Designing a minibinder against Helicobacter dihydroneopterin aldolase

Target, dihydroneopterin aldolase: MTLLLQNLSLKAIIGILPQEREIPQEIIIDGEFSYEYKGEYLNYVEIVEFLKSEIEGNSYGLLEEALEDLREKIQAQFPSLTHFTLSIKKPEILSDCIVGAKISV

Starting binder: NNSSSNSSRARKERRERYLAILARAYEEFERSGGSPEAAVELAERELREAGEEKYYAPYLREFRRYIRAAAAQ

The predicted pose of the binder on its target:
């Protein structure tokens, strides 16, 4: 069973550049969360609220570090996951493209 | 099982130390009238005292790129 998370939009303090530390920017989060169904469905609302809470609470710097921290926390909080992917994009940082990072477990 | 919680706290504390170092180095850059070499040298020195190169190197790389671009404006 795989849950899809597409186009989760948040305003967050994230990044290492001076303006990124002062002004919240839009980020777009996508993910796929796979688990073995054993009579219980994984609640995707819990994953969404967990992501929002962690990102708002940690004011992450590097996207890669944010993704590594979130991977560890997701695995601990949702132990039924067999594997997942998670990406964070910064649509506002460049005028002509969208950049971001992705982690796969 | 506190190992992931302790690791997360350690990563957050390290990140906050590095970001504070970069903020001070950026303030020095602005105060000194735009000497990017001085700002990068200050940041690298303090980052080296605060942690290991494998962890701070990506921070310093992005800071150096940003500071040099800002100085060229």
């Amino acid at each position: 069973m795989t849950l899809l998370l597409q186009n989760l939009s948040l305003k967050a303090i994230i990044g290492i550049l001076p303006q990124e530390r002062e002004i919240p920017q839009e980020i777009i989060i996508d993910g796929e969360f796979s688990y073995e169904y054993k009579g219980e469905y994984l609640n995707y609302v819990e994953i969404v609220e967990f992501l929002k809470s962690e990102i708002e609470g940690n004011s992450y710097g590097l996207l890669e570090e944010a993704l590594e921290d979130l991977r560890e926390k997701i695995q601990a909080q949702f132990p039924s996951l067999t594997h997942f992917t998670l990406s964070i994009k910064k649509p506002e940082i460049l005028s002509d493209c969208i950049v971001g990072a992705k982690i796969s477990v | 099982n506190n190992s992931s919680s302790n690791s997360s706290r350690a990563r957050k504390e390290r990140r906050e130390r590095y970001l504070a170092i970069l903020a001070r180095a950026y303030e020095e850059f602005e105060r000194s009238g735009g000497s990017p070499e001085a700002a990068v040298e200050l940041a690298e020195r303090e980052l080296r005292e605060a942690g290991e190169e494998k962890y701070y190197a990506p921070y310093l790389r992005e800071f150096r790129r940003y500071i040099r671009a800002a100085a060229a404006q």

Nothing here is measured in an experiment: all structures and binding outcomes are computational predictions.

1. Does changing the binder's R to L at position 15, P to V at 58 and Y to V at 66 reduce affinity? Yes, predicted affinity falls, so the starting binder remains the template, the best design so far. In it, R15 touches target N58 and Y60, P58 touches target L62, and Y66 meets target L17, P18 and Q19. The candidate cannot be placed reliably, and no single change can be blamed.

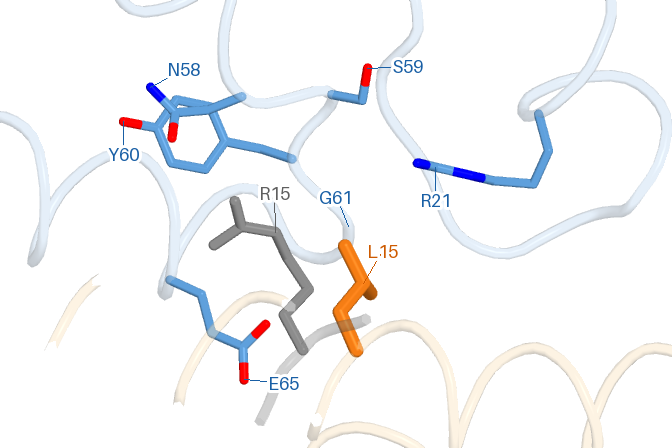
R to L at position 15 near target N58 and Y60, with the old side chain gray, the new one orange and target residues blue. Dashes in these pictures mark polar contacts in a single prediction; a bond that most other predictions lack is treated as absent in the text.

2. Is L to K at position 22 an upgrade or a downgrade? A large predicted downgrade. Binder L22, in the first helix, only grazes target I16, yet with lysine no convincing binding arrangement emerges. A charge is probably unwelcome beside this nonpolar residue.

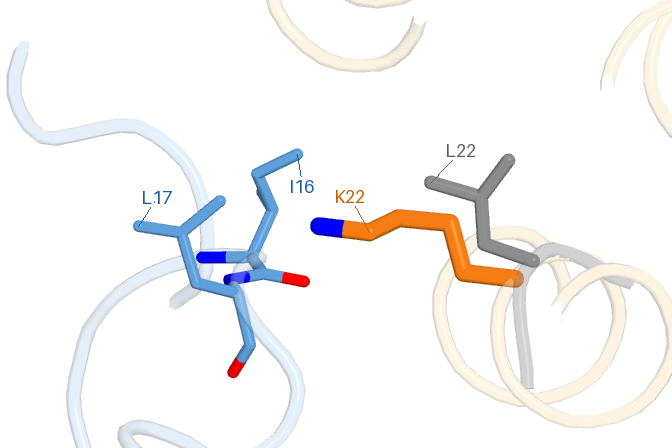
L to K at position 22, overlaid on the template's pose near target I16 and L17.

3. Does L to S at position 19 undermine what the template does well? Yes, modelled binding suffers. Binder L19 rests against target I16 and R21. Small, polar serine presumably cannot replace that packing, though the candidate's placement is uncertain.

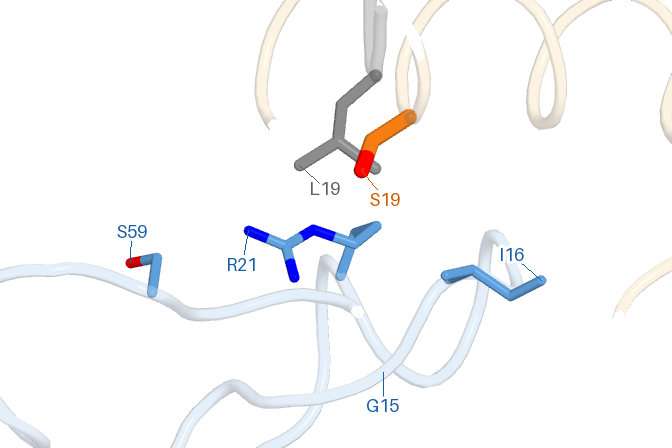
L to S at position 19, beside target I16 and R21.

4. Might K to M at position 12 make a weaker binder? Not weaker, just about equivalent in the prediction, and the template stays. Binder K12 hydrogen-bonds to the backbone of target G57, while methionine makes no lasting contact, so that bond appears dispensable.

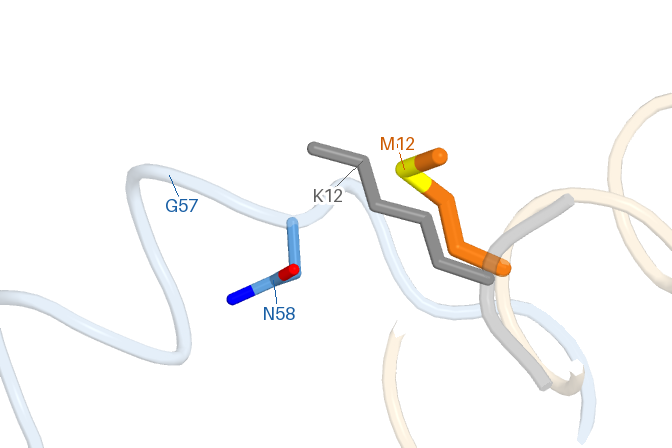
K to M at position 12, near target G57 and N58.

5. Is A to I at position 70 likely to hurt the interaction? No, computed binding stays about the same, and the template keeps alanine. Neither residue holds a target contact from this spot in the third helix. Binder K12 loses its bond to target G57, again at no evident cost.

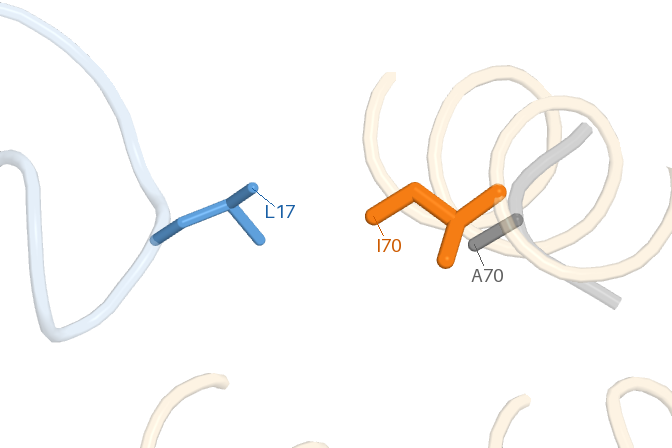
A to I at position 70 near target L17, with the old binder overlaid on the new pose.

6. Should you prioritize A to P at position 20, S to N at 35 and I to V at 67? Yes, predicted binding rises, and all three enter the template. None of these positions touches the target steadily, before or after. Elsewhere, binder R11 gains packing against target E65 and E68, and binder K12 loses its backbone bond. The contacts do not reveal which change helps.

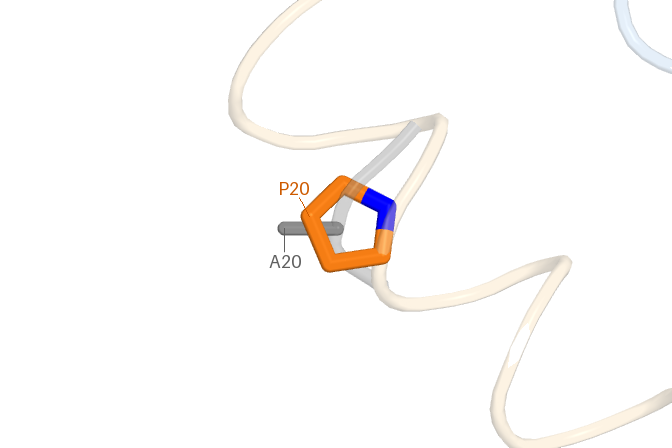
A to P at position 20, with no target residue close enough to draw.

7. Does L to A at position 19 reduce affinity? Yes, predicted affinity drops sharply, and no dependable pose remains. Alanine is nonpolar but probably too short to reach target I16 and R21 as leucine does. Together with the serine result, this suggests that size matters here.

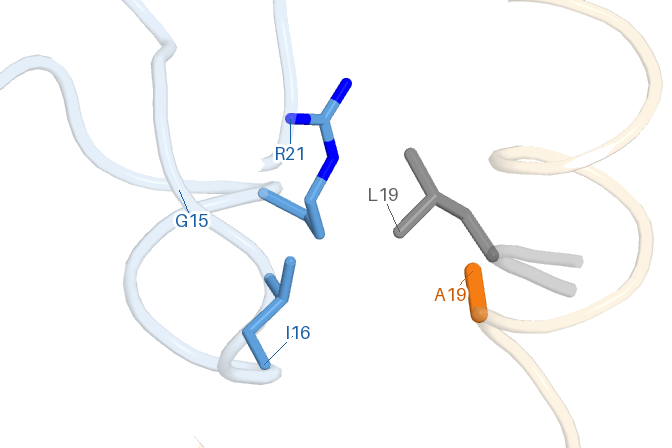
L to A at position 19, beside target I16 and R21.

8. Is N to D at position 35 an upgrade or a downgrade? Neither; it is a predicted sideways move, and asparagine stays. This binder loop position engages the target with neither residue, which may be why the added charge matters little.

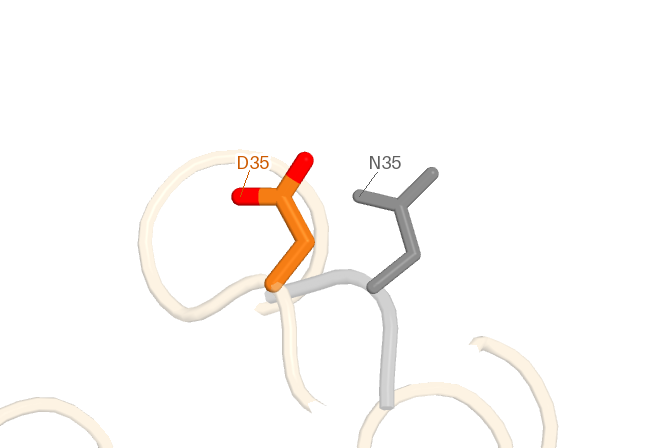
N to D at position 35, with no target residue near enough to show.

9. Does R to N at position 11 undermine the template? Yes, modelled binding weakens. Binder R11 forms salt bridges with target D69 and E72 and lies along target E65 and E68. Short, neutral asparagine keeps only the E65 contact. The binder also shifts, bringing its R15 near the similarly positive target R21. The lost charge pairing is a likely cause.

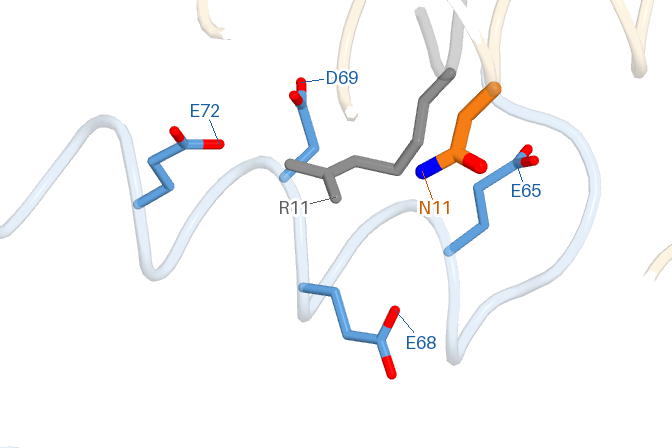
R to N at position 11, facing target E65, E68, D69 and E72.

10. Might N to R at position 1, E to F at 62 and Y to L at 66 weaken the binder? Yes, it is predicted to be far weaker. In the template, N1 has no stable contact, E62 leans on target I16, and Y66 meets target L17, P18 and Q19. With three changes and no trustworthy pose, this candidate leaves the cause open.

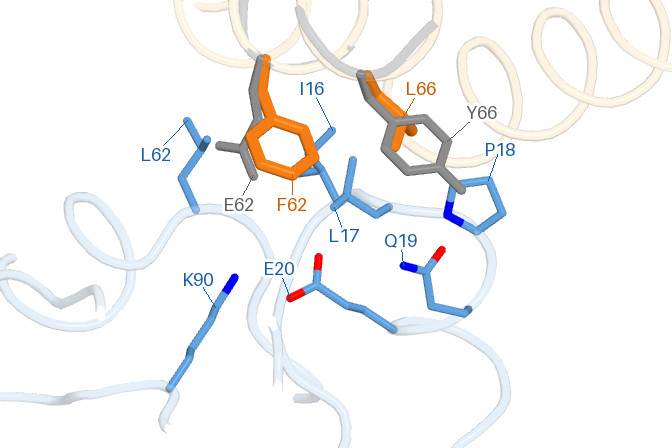
E to F at position 62 and Y to L at 66, overlaid on the template's pose near target I16, L17, P18 and Q19.

11. Is Y to L at position 66, alone, likely to hurt? No, it is expected to help, and it joins the template. Leucine gives up tyrosine's contact with target P18 and hydrogen bond to target Q19, settling against target I16 and L17. Binder Y26 now reaches target L17, and binder E62 replaces P58 against target L62. Leucine may fit this nonpolar patch more snugly. The previous candidate's loss thus seems to involve its other changes, more plausibly the one at 62.

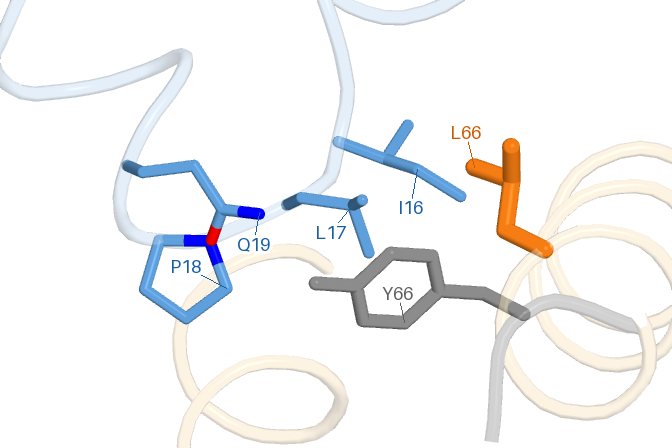
Y to L at position 66, beside target I16, L17, P18 and Q19.

12. Should you prioritize R to Y at position 11, Y to M at 26 and Y to I at 59? No, predicted binding falls steeply. Binder position 11 loses its salt bridges to target D69 and E72, position 26 loses target L17, and position 59 loses target I16 and its hydrogen bond to target E65. Any of these could matter, and new hydrogen bonds from binder S7 and S8 apparently cannot compensate.

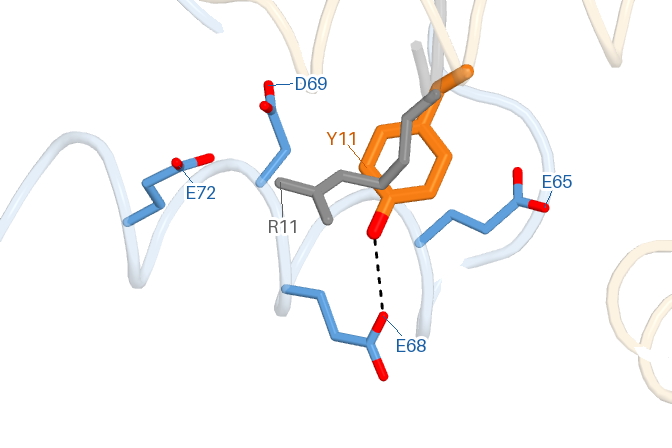
R to Y at position 11, facing target E65, E68, D69 and E72.

13. Do Y to F at position 26, Y to H at 59 and E to A at 62 reduce affinity? Yes, computed affinity decreases greatly. Binder Y26 covers target L17 and P18, while binder Y59 and E62 both span target I16 and L62. Smaller side chains may leave that surface exposed, but the candidate's pose is too uncertain to tell.

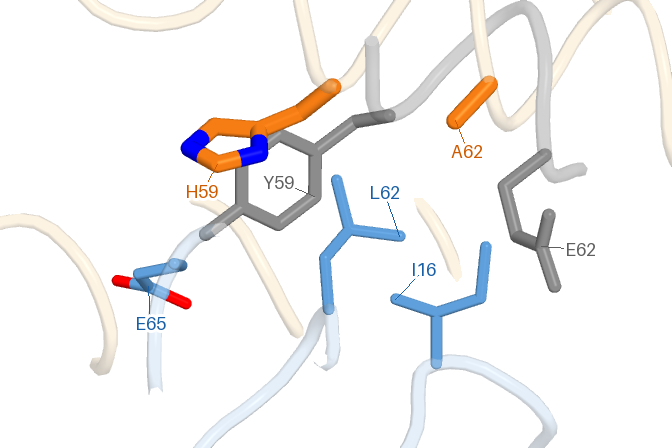
Y to H at position 59 and E to A at 62, near target I16, L62 and E65.

14. On the present template, is A to I at position 70 an upgrade or a downgrade? A predicted upgrade, and it is kept. Unlike alanine, isoleucine brushes target L17 and L94, and binder F63 and A69 now settle against those two residues respectively. The same change is neutral in candidate 5, so its value seems to depend on the intervening changes, perhaps binder L66 one helical turn away.

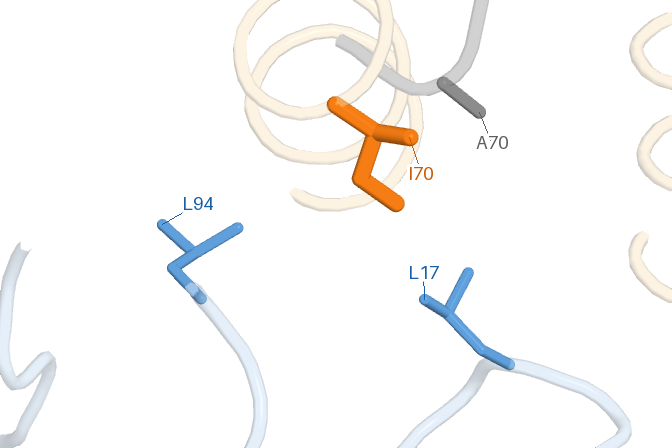
A to I at position 70, near target L17 and L94.

15. Do Y to W at position 26, P to V at 58 and E to D at 62 undermine the template? Yes, predicted binding declines. Binder W26 adds target Q19, binder V58 sits more firmly on target L62, and binder R61 gains a salt bridge to target E64. However, the shorter D62 loses target I16 and lies near the negative target E64. That may outweigh the gains, though the changes are not tested separately.

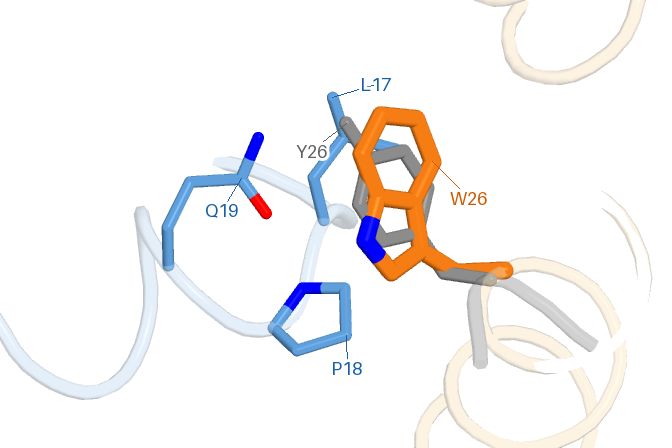
Y to W at position 26, beside target L17, P18 and Q19.

16. Might L to K at position 22 weaken the current template? Yes, it gives a much weaker binder in the prediction, with no reliable placement. Binder L22 now rests squarely on target I16, and as in candidate 2, burying a charge there is the probable difficulty.

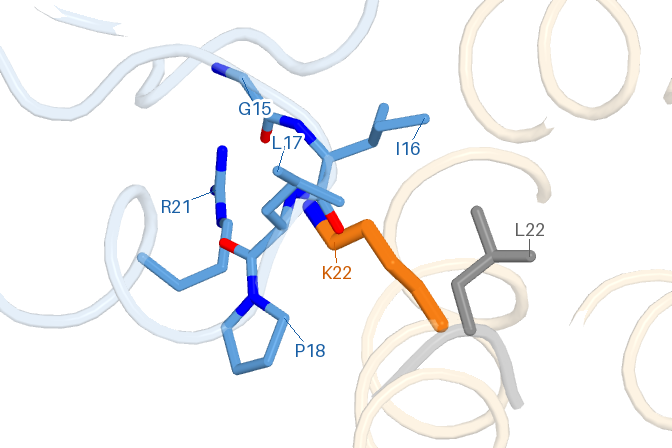
L to K at position 22, overlaid on the template's pose near target I16, L17, P18 and R21.

17. Are L to I at position 19, L to F at 66 and A to S at 69 likely to hurt? Yes, they are expected to hurt badly. Binder I19 retains target I16 and R21, but binder F66 loses target I16, and binder S69 loses target L94. Binder Y26 also parts from target L17. Thinner nonpolar packing is a plausible explanation, with no single change isolated.

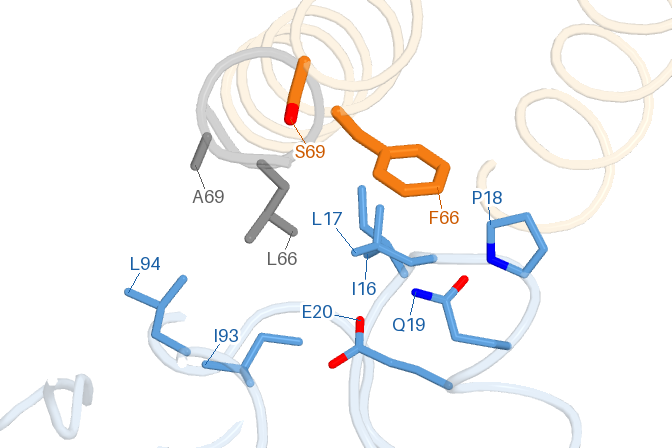
L to F at position 66 and A to S at 69, near target I16, L17 and L94.

18. Should you prioritize R to E at position 15? Yes, predicted binding rises, and the template takes the change. Arginine contacts target N58, S59 and Y60 and pairs with target E65, but sits near the positive target R21. Glutamate instead hydrogen-bonds to the backbone of target G61, while binder R14 takes over the E65 salt bridge. Relief of repulsion may contribute, although binder E15 now neighbors the negative target E65, and binder R11 loses its bridge to target E72.

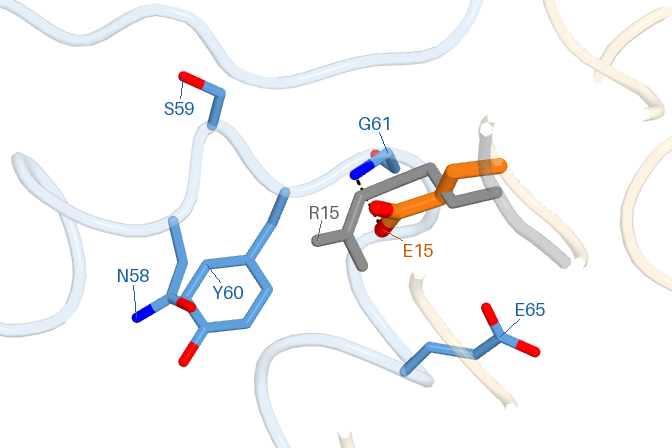
R to E at position 15, near target N58, S59, Y60, G61 and E65.

19. Does Y to F at position 59 reduce affinity? No, predicted affinity seems steady, and the template keeps tyrosine. Phenylalanine loses the packing and hydrogen bond with target E65 but still covers target I16 and L62, suggesting that the ring matters more than the hydroxyl.

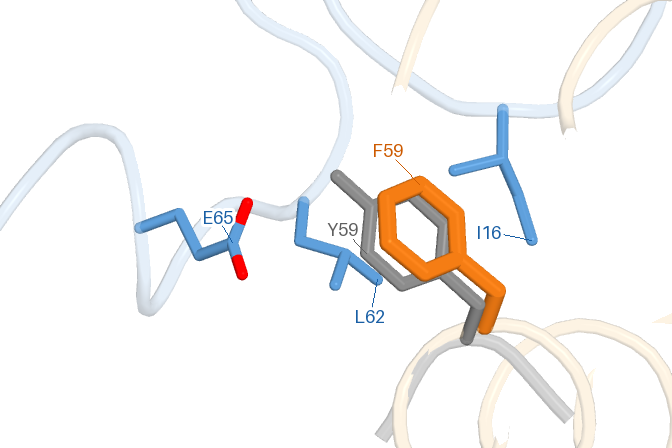
Y to F at position 59, beside target I16, L62 and E65.

Candidate 18 is the best overall, predicted to bind far better than the start. It carries A to P at position 20, S to N at 35, I to V at 67, Y to L at 66, A to I at 70 and R to E at 15.

Final binder: NNSSSNSSRARKEREERYLPILARAYEEFERSGGNPEAAVELAERELREAGEEKYYAPYLREFRRLVRAIAAQ

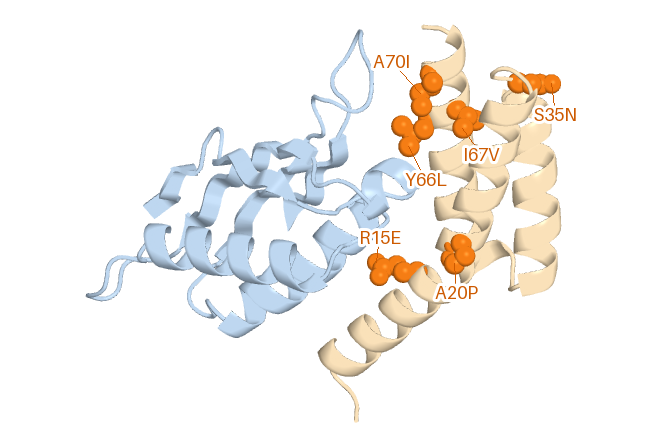
The final complex, with the target pale blue, the binder pale orange and side chains that differ from the start as orange spheres.

What does this target want from a binder? The predictions favor nonpolar cover over its loop residues I16, L17, P18, L62 and L94. On the binder, that means leucines at 19, 22 and 66, an aromatic tyrosine or phenylalanine at 59 and, in this setting, isoleucine at 70. Binder Y26, E62 and A69 add to that cover, though none is varied alone. Along the polar edge, the predictions favor arginine at binder position 11, facing the target's acidic helix around D69, and glutamate over arginine at 15.

They disfavor small residues at binder position 19, lysine at 22 and losing the positive charge at 11. They also suggest giving fit priority over individual hydrogen bonds, since those from binder K12, Y59 and Y66 can each go without a predicted penalty.